Target: HTH cro/C1-type domain-containing protein, from Bacteria: MYERIRNMREDMDMTQSQIAEHLNIHQTTYSDYEIGKLNIPVQVLGKIADLFGTSIDYLVNRTDVKKPYPRRK

Starting nanobody, numbered sequentially along the chain: QVQLQESGGGLVQAGGSLRLSCAASGSDISQNLMGWYRQAPGKEREFVAAISYTGITIYADSVKGRFTISRDNAKNTVYLQMNSLKPEDTAVYYCAVLVVVGGPSIYWGQGTQVTVSS

Predicted complex (target, then binder):
Amino acid sequence: MYERIRNMREDMDMTQSQIAEHLNIHQTTYSDYEIGKLNIPVQVLGKIADLFGTSIDYLVNRTDVKKPYPRRK
Amino acid sequence: QVQLQESGGGLVQAGGSLRLSCAASGSDISQNLMGWYRQAPGKEREFVAAISYTGITIYADSVKGRFTISRDNAKNTVYLQMNSLKPEDTAVYYCAVLVVVGGPSIYWGQGTQVTVSS
């Protein structure tokens, strides 16, 4: 269950289809990611973290710190 | 605490263009997802566009191809270029930031009126 991903998307009033389009996947695949029916590939988690300005660790509940780590340029 | 000030709104004829600016103060927004929203009289506020700190953009279907969101982190500012404006784009436009530190909060600007006449 990826409650943090769903909550951040809903807080910004974005649809699953909008995020799925950015990720170049079907909306139903994205929906299955949010509810935990499918495991999220790490590369997709990275793209979601970059979109929301957070870390993979935050998204998967390994930290309560939302602030992202510095990124490579 | 971040404060957002929108500017650039006004009256424009259909088919015209406007560029909205959102200047942030009180905090650096360079690591935040930034967004534009709008609210027409008697309607719910709706999502227009967002831009991530890496420059990824997301648009509502109703504005794709006509609006462009951008950011200038050196100026702590976000922009919305609105082209091919239609009367249905008439609304108060709000800038927003998702605050990463201290919990999932959205900070809203005061809004700027955009009126598109036919």
């Amino acid at each position: 269950m990826y409650e943090r991903i769903r909550n951040m998307r809903e807080d910004m009033d974005m649809t699953q289809s909008q995020i799925a389009e950015h990720l170049n996947i079907h909306q139903t695949t994205y929906s299955d990611y949010e509810i935990g029916k499918l495991n999220i590939p790490v590369q997709v988690l990275g793209k979601i973290a970059d979109l929301f300005g957070t870390s993979i660790d935050y998204l998967v509940n390994r930290t309560d710190v939302k602030k992202p780590y510095p990124r490579r340029k | 605490q971040v404060q957002l000030q929108e500017s650039g709104g006004g009256l424009v004829q259909a088919g015209g263009s406007l560029r909205l600016s959102c200047a942030a103060s009180g905090s650096d927004i360079s690591q935040n997802l930034m967004g534009w929203y709008r609210q027409a009289p008697g309607k719910e506020r709706e999502f227009v566009a967002a831009i991530s700190y890496t420059g990824i953009t997301i648009y509502a279907d109703s504005v794709k191809g006509r609006f462009t969101i951008s950011r200038d982190n050196a100026k702590n500012t976000v922009y919305l270029q609105m082209n091919s404006l239609k009367p249905e784009d008439t609304a108060v436009y709000y800038c927003a930031v998702l605050v990463v530190v201290g919990g999932p909060s959205i900070y809203w600007g005061q809004g700027t009126q955009v009126t598109v006449s036919s």

Every structure and every binding result described here was computed by a model; none was measured in a laboratory.

## Variant 1: Q31→R, I56→S, G103→R

The first variant combined Q31→R in CDR1, I56→S in CDR2 and G103→R in CDR3. It came out ahead of the starting design in the prediction and became the incumbent. The mutated positions themselves made little contact: R31 grazed the target's G53, S56 kept only a light touch on H22 where I56 had packed, and R103 brushed Y58 and V65. The clearer changes were in their neighbors. I58 now packed against H22 and L98 against F52, while Y53 lost a hydrogen bond to R71. The added hydrophobic contact may have helped, but the three mutations cannot be separated.

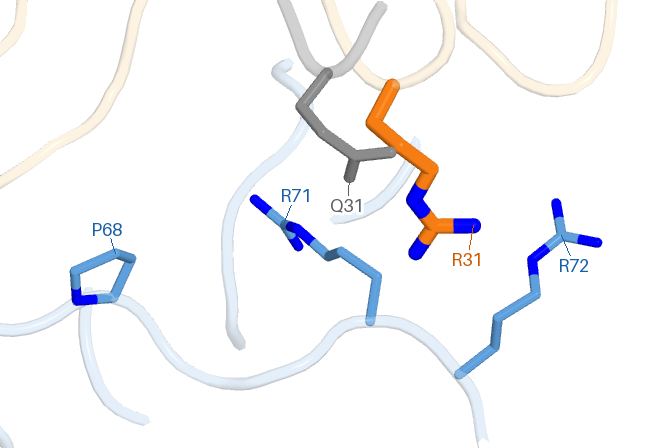
Close-up of Q31→R, with the old side chain in gray, the new one in orange and the target's P68, R71 and R72 in blue. Only one of the repeated predictions is pictured each time, with dashes for its possible hydrogen bonds; a bond that most other predictions lack is treated as absent in the text.

## Variant 2: L33→R, P104→Y

This variant carried L33→R in CDR1 and P104→Y in CDR3. It was strongly disfavored by the calculation, and the incumbent stayed. In the incumbent, L33 sat against the target's M12, L51 and F52, and P104 against M8 and Y58. The model could not place the variant reliably, so there were no new contacts to compare. A charged arginine probably suits that greasy patch poorly, though the tyrosine may have contributed.

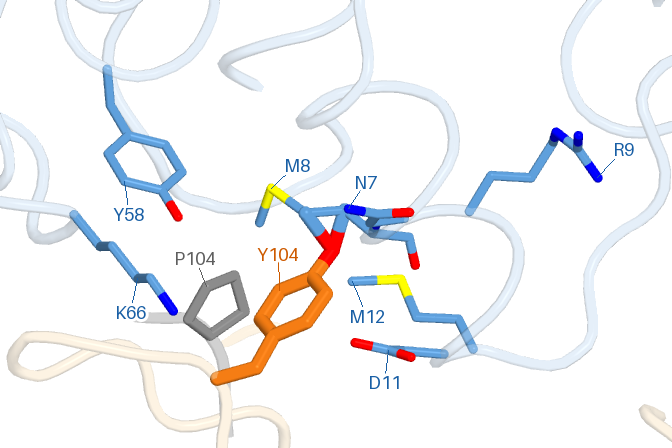
Close-up of P104→Y beside the target's M8, M12, Y58 and K66.

## Variant 3: R31→Y, L33→M, I58→L

Here R31→Y and L33→M changed CDR1, and I58→L changed CDR2. The variant ranked far worse than the incumbent, which was retained. R31 had only grazed the target's G53, whereas L33 and I58 were both well packed, I58 against M14, Q18, H22 and L51. Again no dependable pose emerged. Both L33→M and I58→L kept a hydrophobic side chain, so a loss of greasiness does not account for the result, and the contacts offer no other explanation.

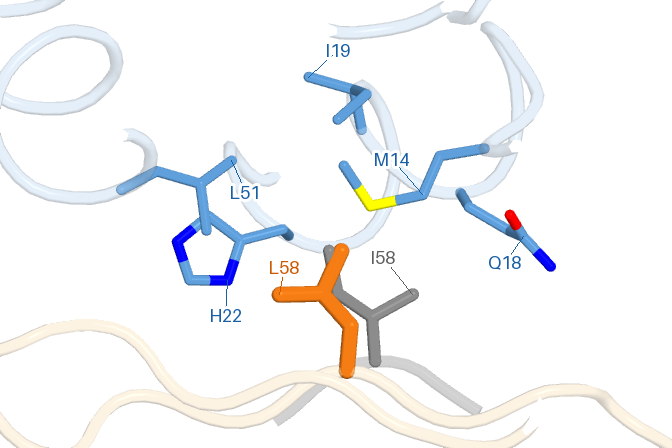
Close-up of I58→L beside the target's M14, Q18, I19, H22 and L51.

## Variant 4: R31→G, T54→K, R103→Y

R31→G in CDR1, T54→K in CDR2 and R103→Y in CDR3 were tried together. The modelled interaction was essentially unchanged, so the incumbent was kept. K54 formed a salt bridge with the target's D50, which T54 had only packed against. Elsewhere, G31 touched G53 and R71 lightly, Y103 had no lasting contact, and P104 lost its packing on M8. The new charge pairing may have been offset by that loss.

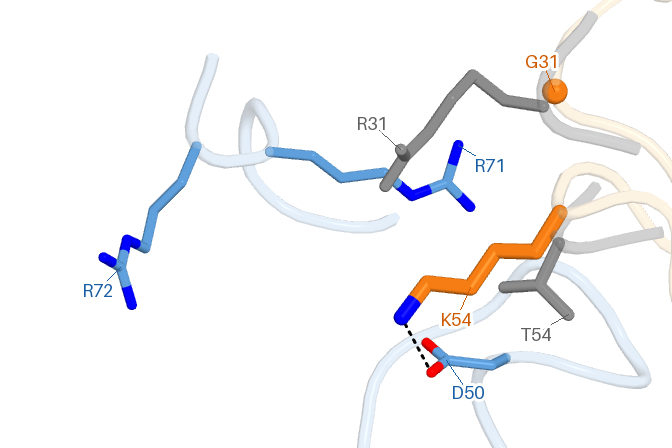
Close-up of R31→G and T54→K beside the target's D50, R71 and R72.

## Variant 5: S105→T, I106→V

Two neighboring CDR3 mutations, S105→T and I106→V, made up this variant. The calculation favored it, and it replaced the incumbent. The contacts do not show why. Position 105 had no steady contact with the target before or after, and V106 packed against D11 and M12 just as I106 had. Valine is slightly smaller than isoleucine and may have fitted more easily, but the threonine could equally have mattered.

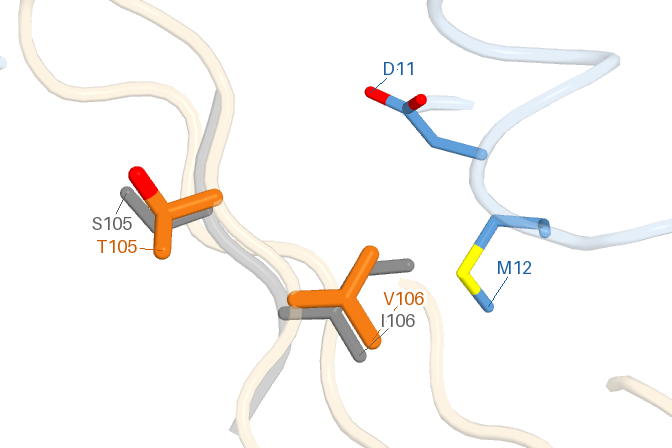
Close-up of S105→T and I106→V beside the target's D11 and M12.

## Variant 6: L98→I, G102→Y

Both mutations, L98→I and G102→Y, fell in CDR3. The modelled interaction got much weaker, and the incumbent stood. L98 had packed against the target's M8, M12 and F52; I98 kept the two methionines but lost F52. Y102 exchanged a light touch on Y58 for light touches on D64 and K66, and the binder's R31 ended up near the like-charged R71. The lost hydrophobic contact with F52 is a plausible cause, although G102→Y was not tested apart from it.

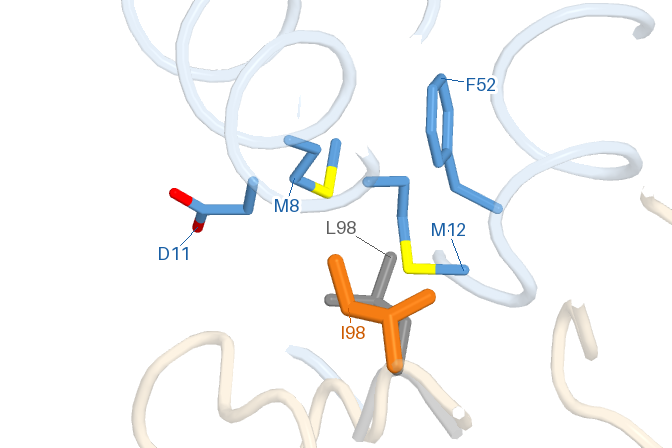
Close-up of L98→I beside the target's M8, D11, M12 and F52.

## Variant 7: L33→F, S52→R, L98→I

This variant joined L33→F in CDR1, S52→R in CDR2 and L98→I in CDR3. It fell far behind in the prediction, leaving the incumbent in place. All three positions lay against the target's hydrophobic surface: L33 on M12 and F52, S52 on L51, and L98 on M8, M12 and F52. The model gave no trustworthy arrangement for the variant. Placing a large, charged arginine beside L51 may have been costly, but any of the three could have contributed.

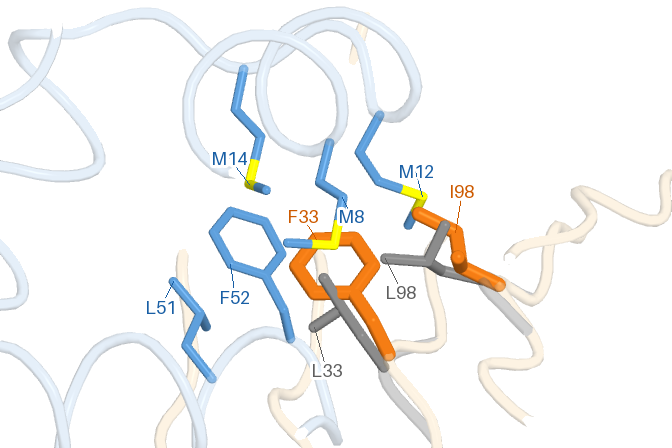
Close-up of L33→F and L98→I, the variant laid onto the earlier design's pose, beside the target's M8, M12, M14, L51 and F52.

## Variant 8: S56→I, T105→S, V106→I

S56→I in CDR2 was combined with T105→S and V106→I in CDR3, returning all three positions to their starting residues. The result was a large predicted loss, and the incumbent was unchanged. I56 packed against the target's H22, but I58 lost its own contact there. Position 105 still had no steady contact, and I106 still packed on D11 and M12. The two isoleucines may have competed for H22, yet the contacts hardly explain so large a drop.

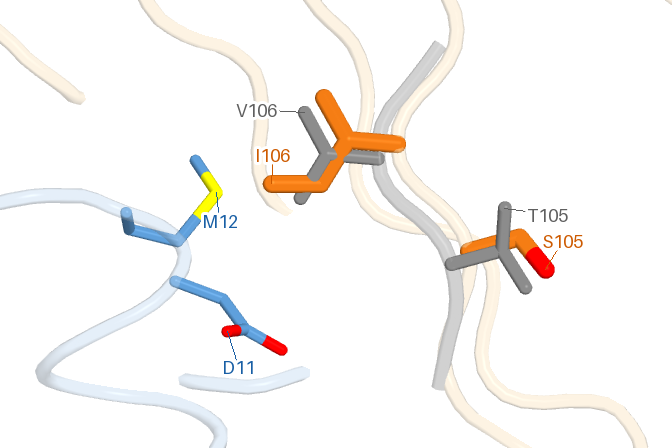
Close-up of T105→S and V106→I beside the target's D11 and M12.

## Variant 9: N32→S, G102→R, P104→A

N32→S in CDR1 was paired with G102→R and P104→A in CDR3. This variant ranked better and became the incumbent. Position 32 had no steady target contact either way. R102 touched the target's Y58 and D64 lightly. A104 kept the packing on M8, and its backbone formed a hydrogen bond to Y58 in place of proline's packing there. That hydrogen bond may have helped, though the three mutations were not tested separately.

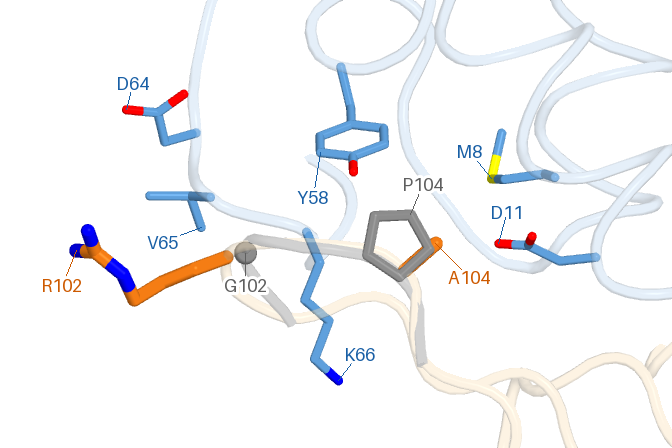
Close-up of G102→R and P104→A beside the target's M8, Y58, D64 and K66.

## Variant 10: D28→S, S56→D

D28→S in CDR1 came with S56→D in CDR2. The pair brought a further predicted gain and was carried forward as the incumbent. Position 28 had no lasting contact before or after, whereas D56 packed against the target's H22, which S56 had only grazed. An acidic side chain can suit a histidine, which may carry positive charge. There were costs: I58 lost its contact with M14, and the binder's D61 lay near the like-charged E21.

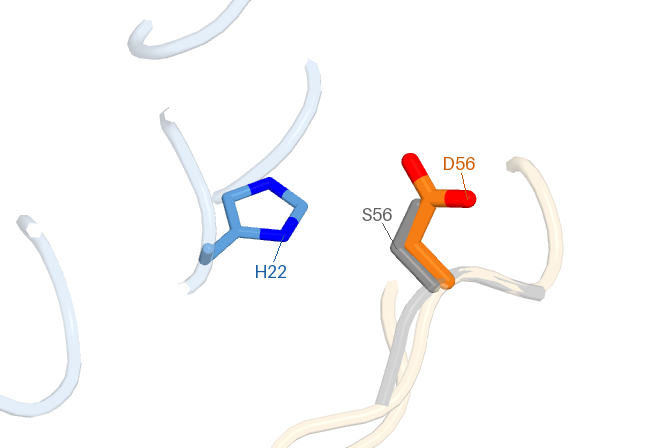
Close-up of S56→D beside the target's H22.

## Variant 11: R31→W, Y53→I, V106→D

The mutations were R31→W in CDR1, Y53→I in CDR2 and V106→D in CDR3. The calculation heavily disfavored them, so the incumbent remained. Y53 had packed on and hydrogen-bonded to the target's D50, and V106 had packed on D11 and M12. No reliable pose was available for the variant. Putting a negative charge at 106, beside the negative D11, is a likely problem, but the other two mutations may share the blame.

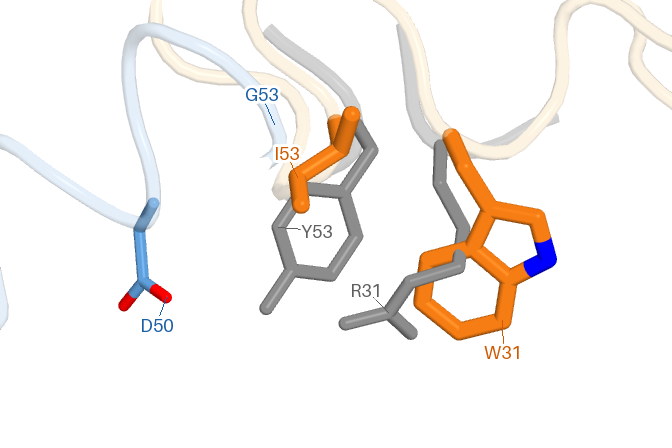
Close-up of R31→W and Y53→I, the variant laid onto the earlier design's pose, beside the target's D50 and G53.

## Variant 12: G35→A, D56→A, A104→E

G35→A in CDR1, D56→A in CDR2 and A104→E in CDR3 were introduced together. The variant ranked far worse, and the incumbent was retained. A35 touched the target's M12 as lightly as G35 had. A56 only grazed H22, losing the packing of D56. E104 still packed on M8 and hydrogen-bonded to Y58, while V100 and R102 both gained contact with K66. The weaker hold on H22 may have hurt, but the contacts as a whole do not explain the size of the loss.

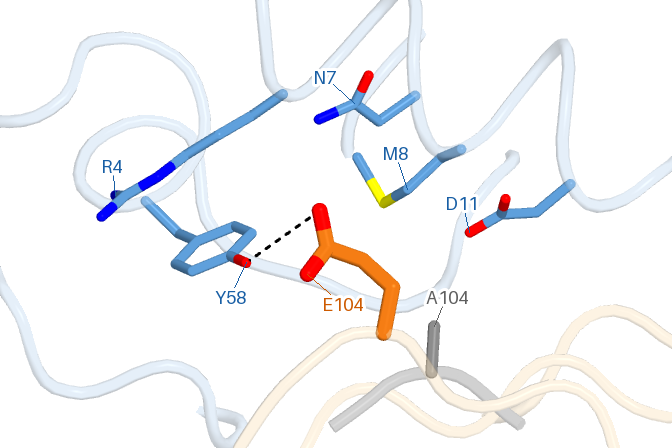
Close-up of A104→E beside the target's R4, N7, M8, D11 and Y58.

## Variant 13: V101→D, R102→G

This variant changed two adjacent CDR3 residues, V101→D and R102→G. It came out behind in the prediction, a plain loss, and did not displace the incumbent. D101 touched the target's K66 lightly where V101 had no steady contact. G102 lightly touched Y58, D64 and K66. Removing the positive charge near acidic D64 may have been unfavorable, though the effect of D101 was not isolated.

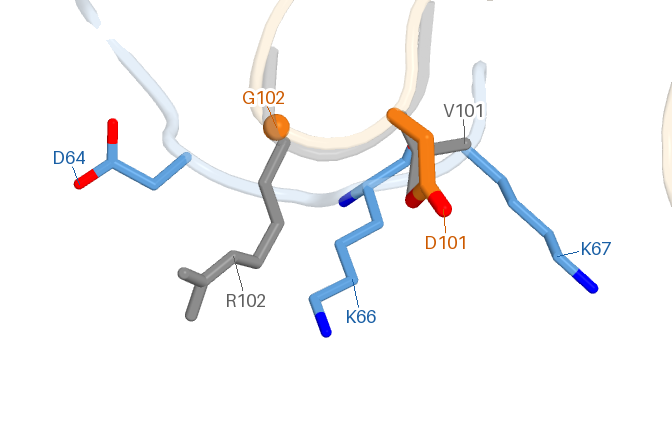
Close-up of V101→D and R102→G, the old binder laid onto the new pose, beside the target's D64, K66 and K67.

## Variant 14: Y53→H, T54→N, I58→V

Three CDR2 mutations were combined: Y53→H, T54→N and I58→V. The calculation put the variant level with the incumbent, which was kept. H53 still packed against the target's D50 but lost the hydrogen bond Y53 had made. N54 touched D50 as lightly as T54 had. V58 gave up L51 and gained M14 while holding Q18 and H22. These small gains and losses may simply have balanced.

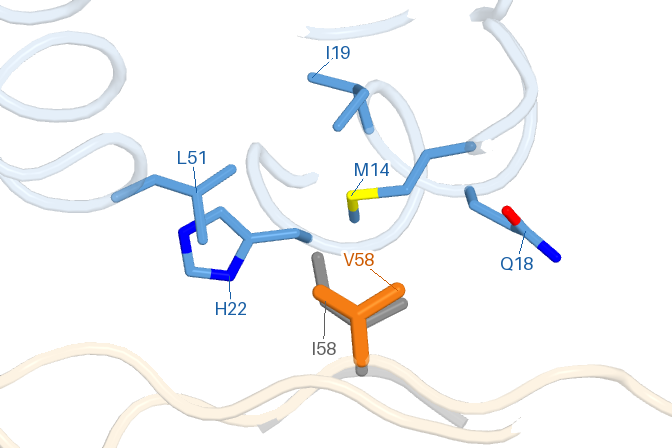
Close-up of I58→V beside the target's M14, Q18, I19, H22 and L51.

## Variant 15: L33→M, S52→Y, L98→F

L33→M in CDR1, S52→Y in CDR2 and L98→F in CDR3 were tried as a set. The modelled interaction weakened sharply, and the incumbent held. The three original residues covered the target's M8, M12, L51 and F52 between them. The variant had no dependable pose. Y52 and F98 are both much larger than the residues they replaced, so crowding is a reasonable inference, but not one the contacts can confirm.

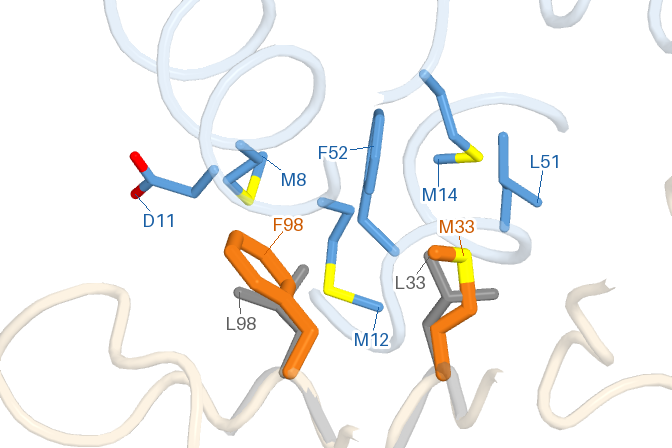
Close-up of L33→M and L98→F, the variant laid onto the earlier design's pose, beside the target's M8, M12, L51 and F52.

## Variant 16: M34→F, Y53→E, R103→E

This variant carried M34→F in CDR1, Y53→E in CDR2 and R103→E in CDR3. A large predicted loss followed, and the incumbent was left standing. F34 only grazed the target's M12, and E103 touched Y58 as lightly as R103 had. The marked change was at 53, where glutamate lost all steady contact, including the hydrogen bond to D50. Repulsion between two acidic residues probably contributed, although the mutations came together.

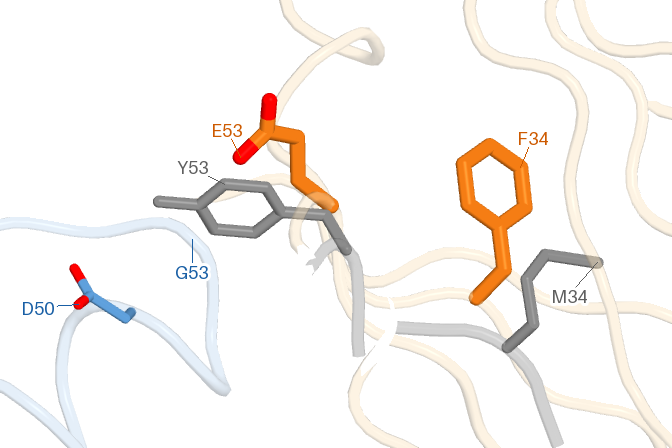
Close-up of M34→F and Y53→E beside the target's D50 and G53.

## Variant 17: L33→I, I58→F, R102→F

L33→I in CDR1, I58→F in CDR2 and R102→F in CDR3 formed this variant. It was ranked far below the incumbent, which did not change. I33 kept contact with the target's M12, L51 and F52; F58 held Q18, H22 and L51 and added M14; F102 packed on K66. However, the binder's K64 lost its salt bridge with E21. That lost charge pairing may have outweighed the extra packing.

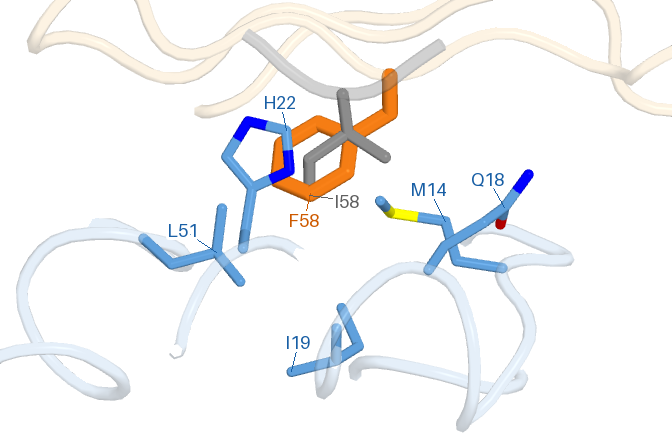
Close-up of I58→F beside the target's M14, Q18, I19, H22 and L51.

## Variant 18: M34→L, I58→V, A104→P

The mutations were M34→L in CDR1, I58→V in CDR2 and A104→P in CDR3. The variant fell far behind in the calculation, and the incumbent stayed. L34 grazed the target's M12. V58 again exchanged L51 for M14. P104 packed on M8 and Y58 but lost the backbone hydrogen bond to Y58. Losing that bond may have mattered, but the combination does not isolate it.

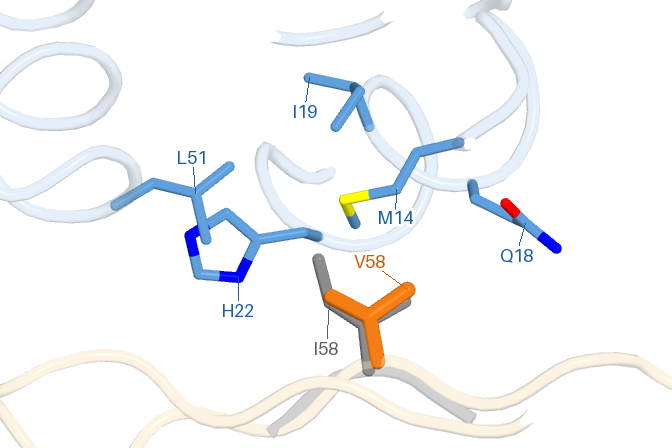
Close-up of I58→V beside the target's M14, Q18, I19, H22 and L51.

## Variant 19: R31→L, L33→V, R103→K

R31→L and L33→V in CDR1 were joined by R103→K in CDR3. The prediction turned strongly against the variant, so the incumbent was not replaced. R31 and R103 had made only light contacts, with the target's G53 and Y58, while L33 packed on M12, L51 and F52. No reliable pose was found. Valine is smaller than leucine and may have filled the hydrophobic patch less well.

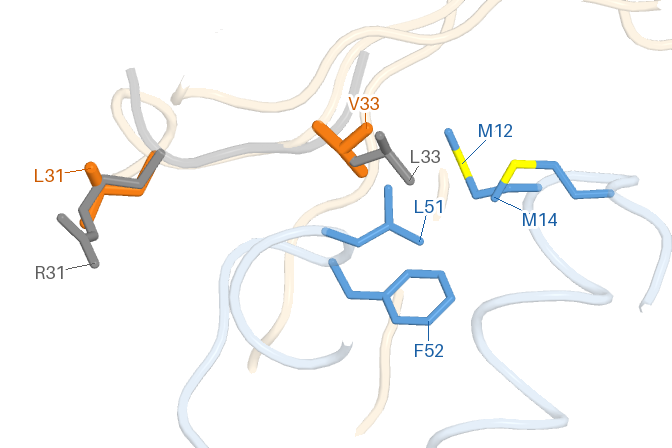
Close-up of R31→L and L33→V, the variant laid onto the earlier design's pose, beside the target's M12, M14, L51 and F52.

## The final design

The overall best was the incumbent set by variant 10, predicted to bind far better than the starting design, with a confidently modelled interface: QVQLQESGGGLVQAGGSLRLSCAASGSSISRSLMGWYRQAPGKEREFVAAISYTGDTIYADSVKGRFTISRDNAKNTVYLQMNSLKPEDTAVYYCAVLVVVRRATVYWGQGTQVTVSS

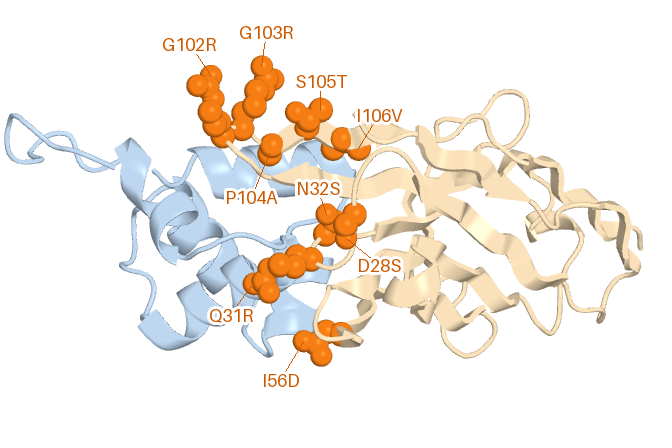
The whole final complex, with the target in pale blue, the binder in pale orange and the side chains that differ from the start as orange spheres.

## What this target wants from a binder

The predictions favor a hydrophobic core built on leucines at 33 and 98, set against the target's M8, M12, L51 and F52. Every variant that altered either position ranked far worse, even with another hydrophobic residue, though always alongside other mutations. Position 58 also needs a hydrophobic side chain. Isoleucine was the safest choice: valine appeared in one level result and one large loss, and leucine and phenylalanine only in large losses. At 106, valine is favored over isoleucine, with some doubt, and aspartate beside D11 is best avoided.

Around that core, polarity and charge need matching. Y53 suits D50; histidine was tolerated in one combination, while glutamate and isoleucine appeared only in large losses. Aspartate at 56 is favored against H22, and K64 is worth preserving for its salt bridge with E21. A small serine at 52 looks preferable to arginine or tyrosine beside L51. Alanine at 104 and arginine at 102 both arrived in a predicted gain, and later replacements at either position ranked worse, but never in isolation. A new salt bridge is no guarantee: K54 paired with D50 without improving the prediction.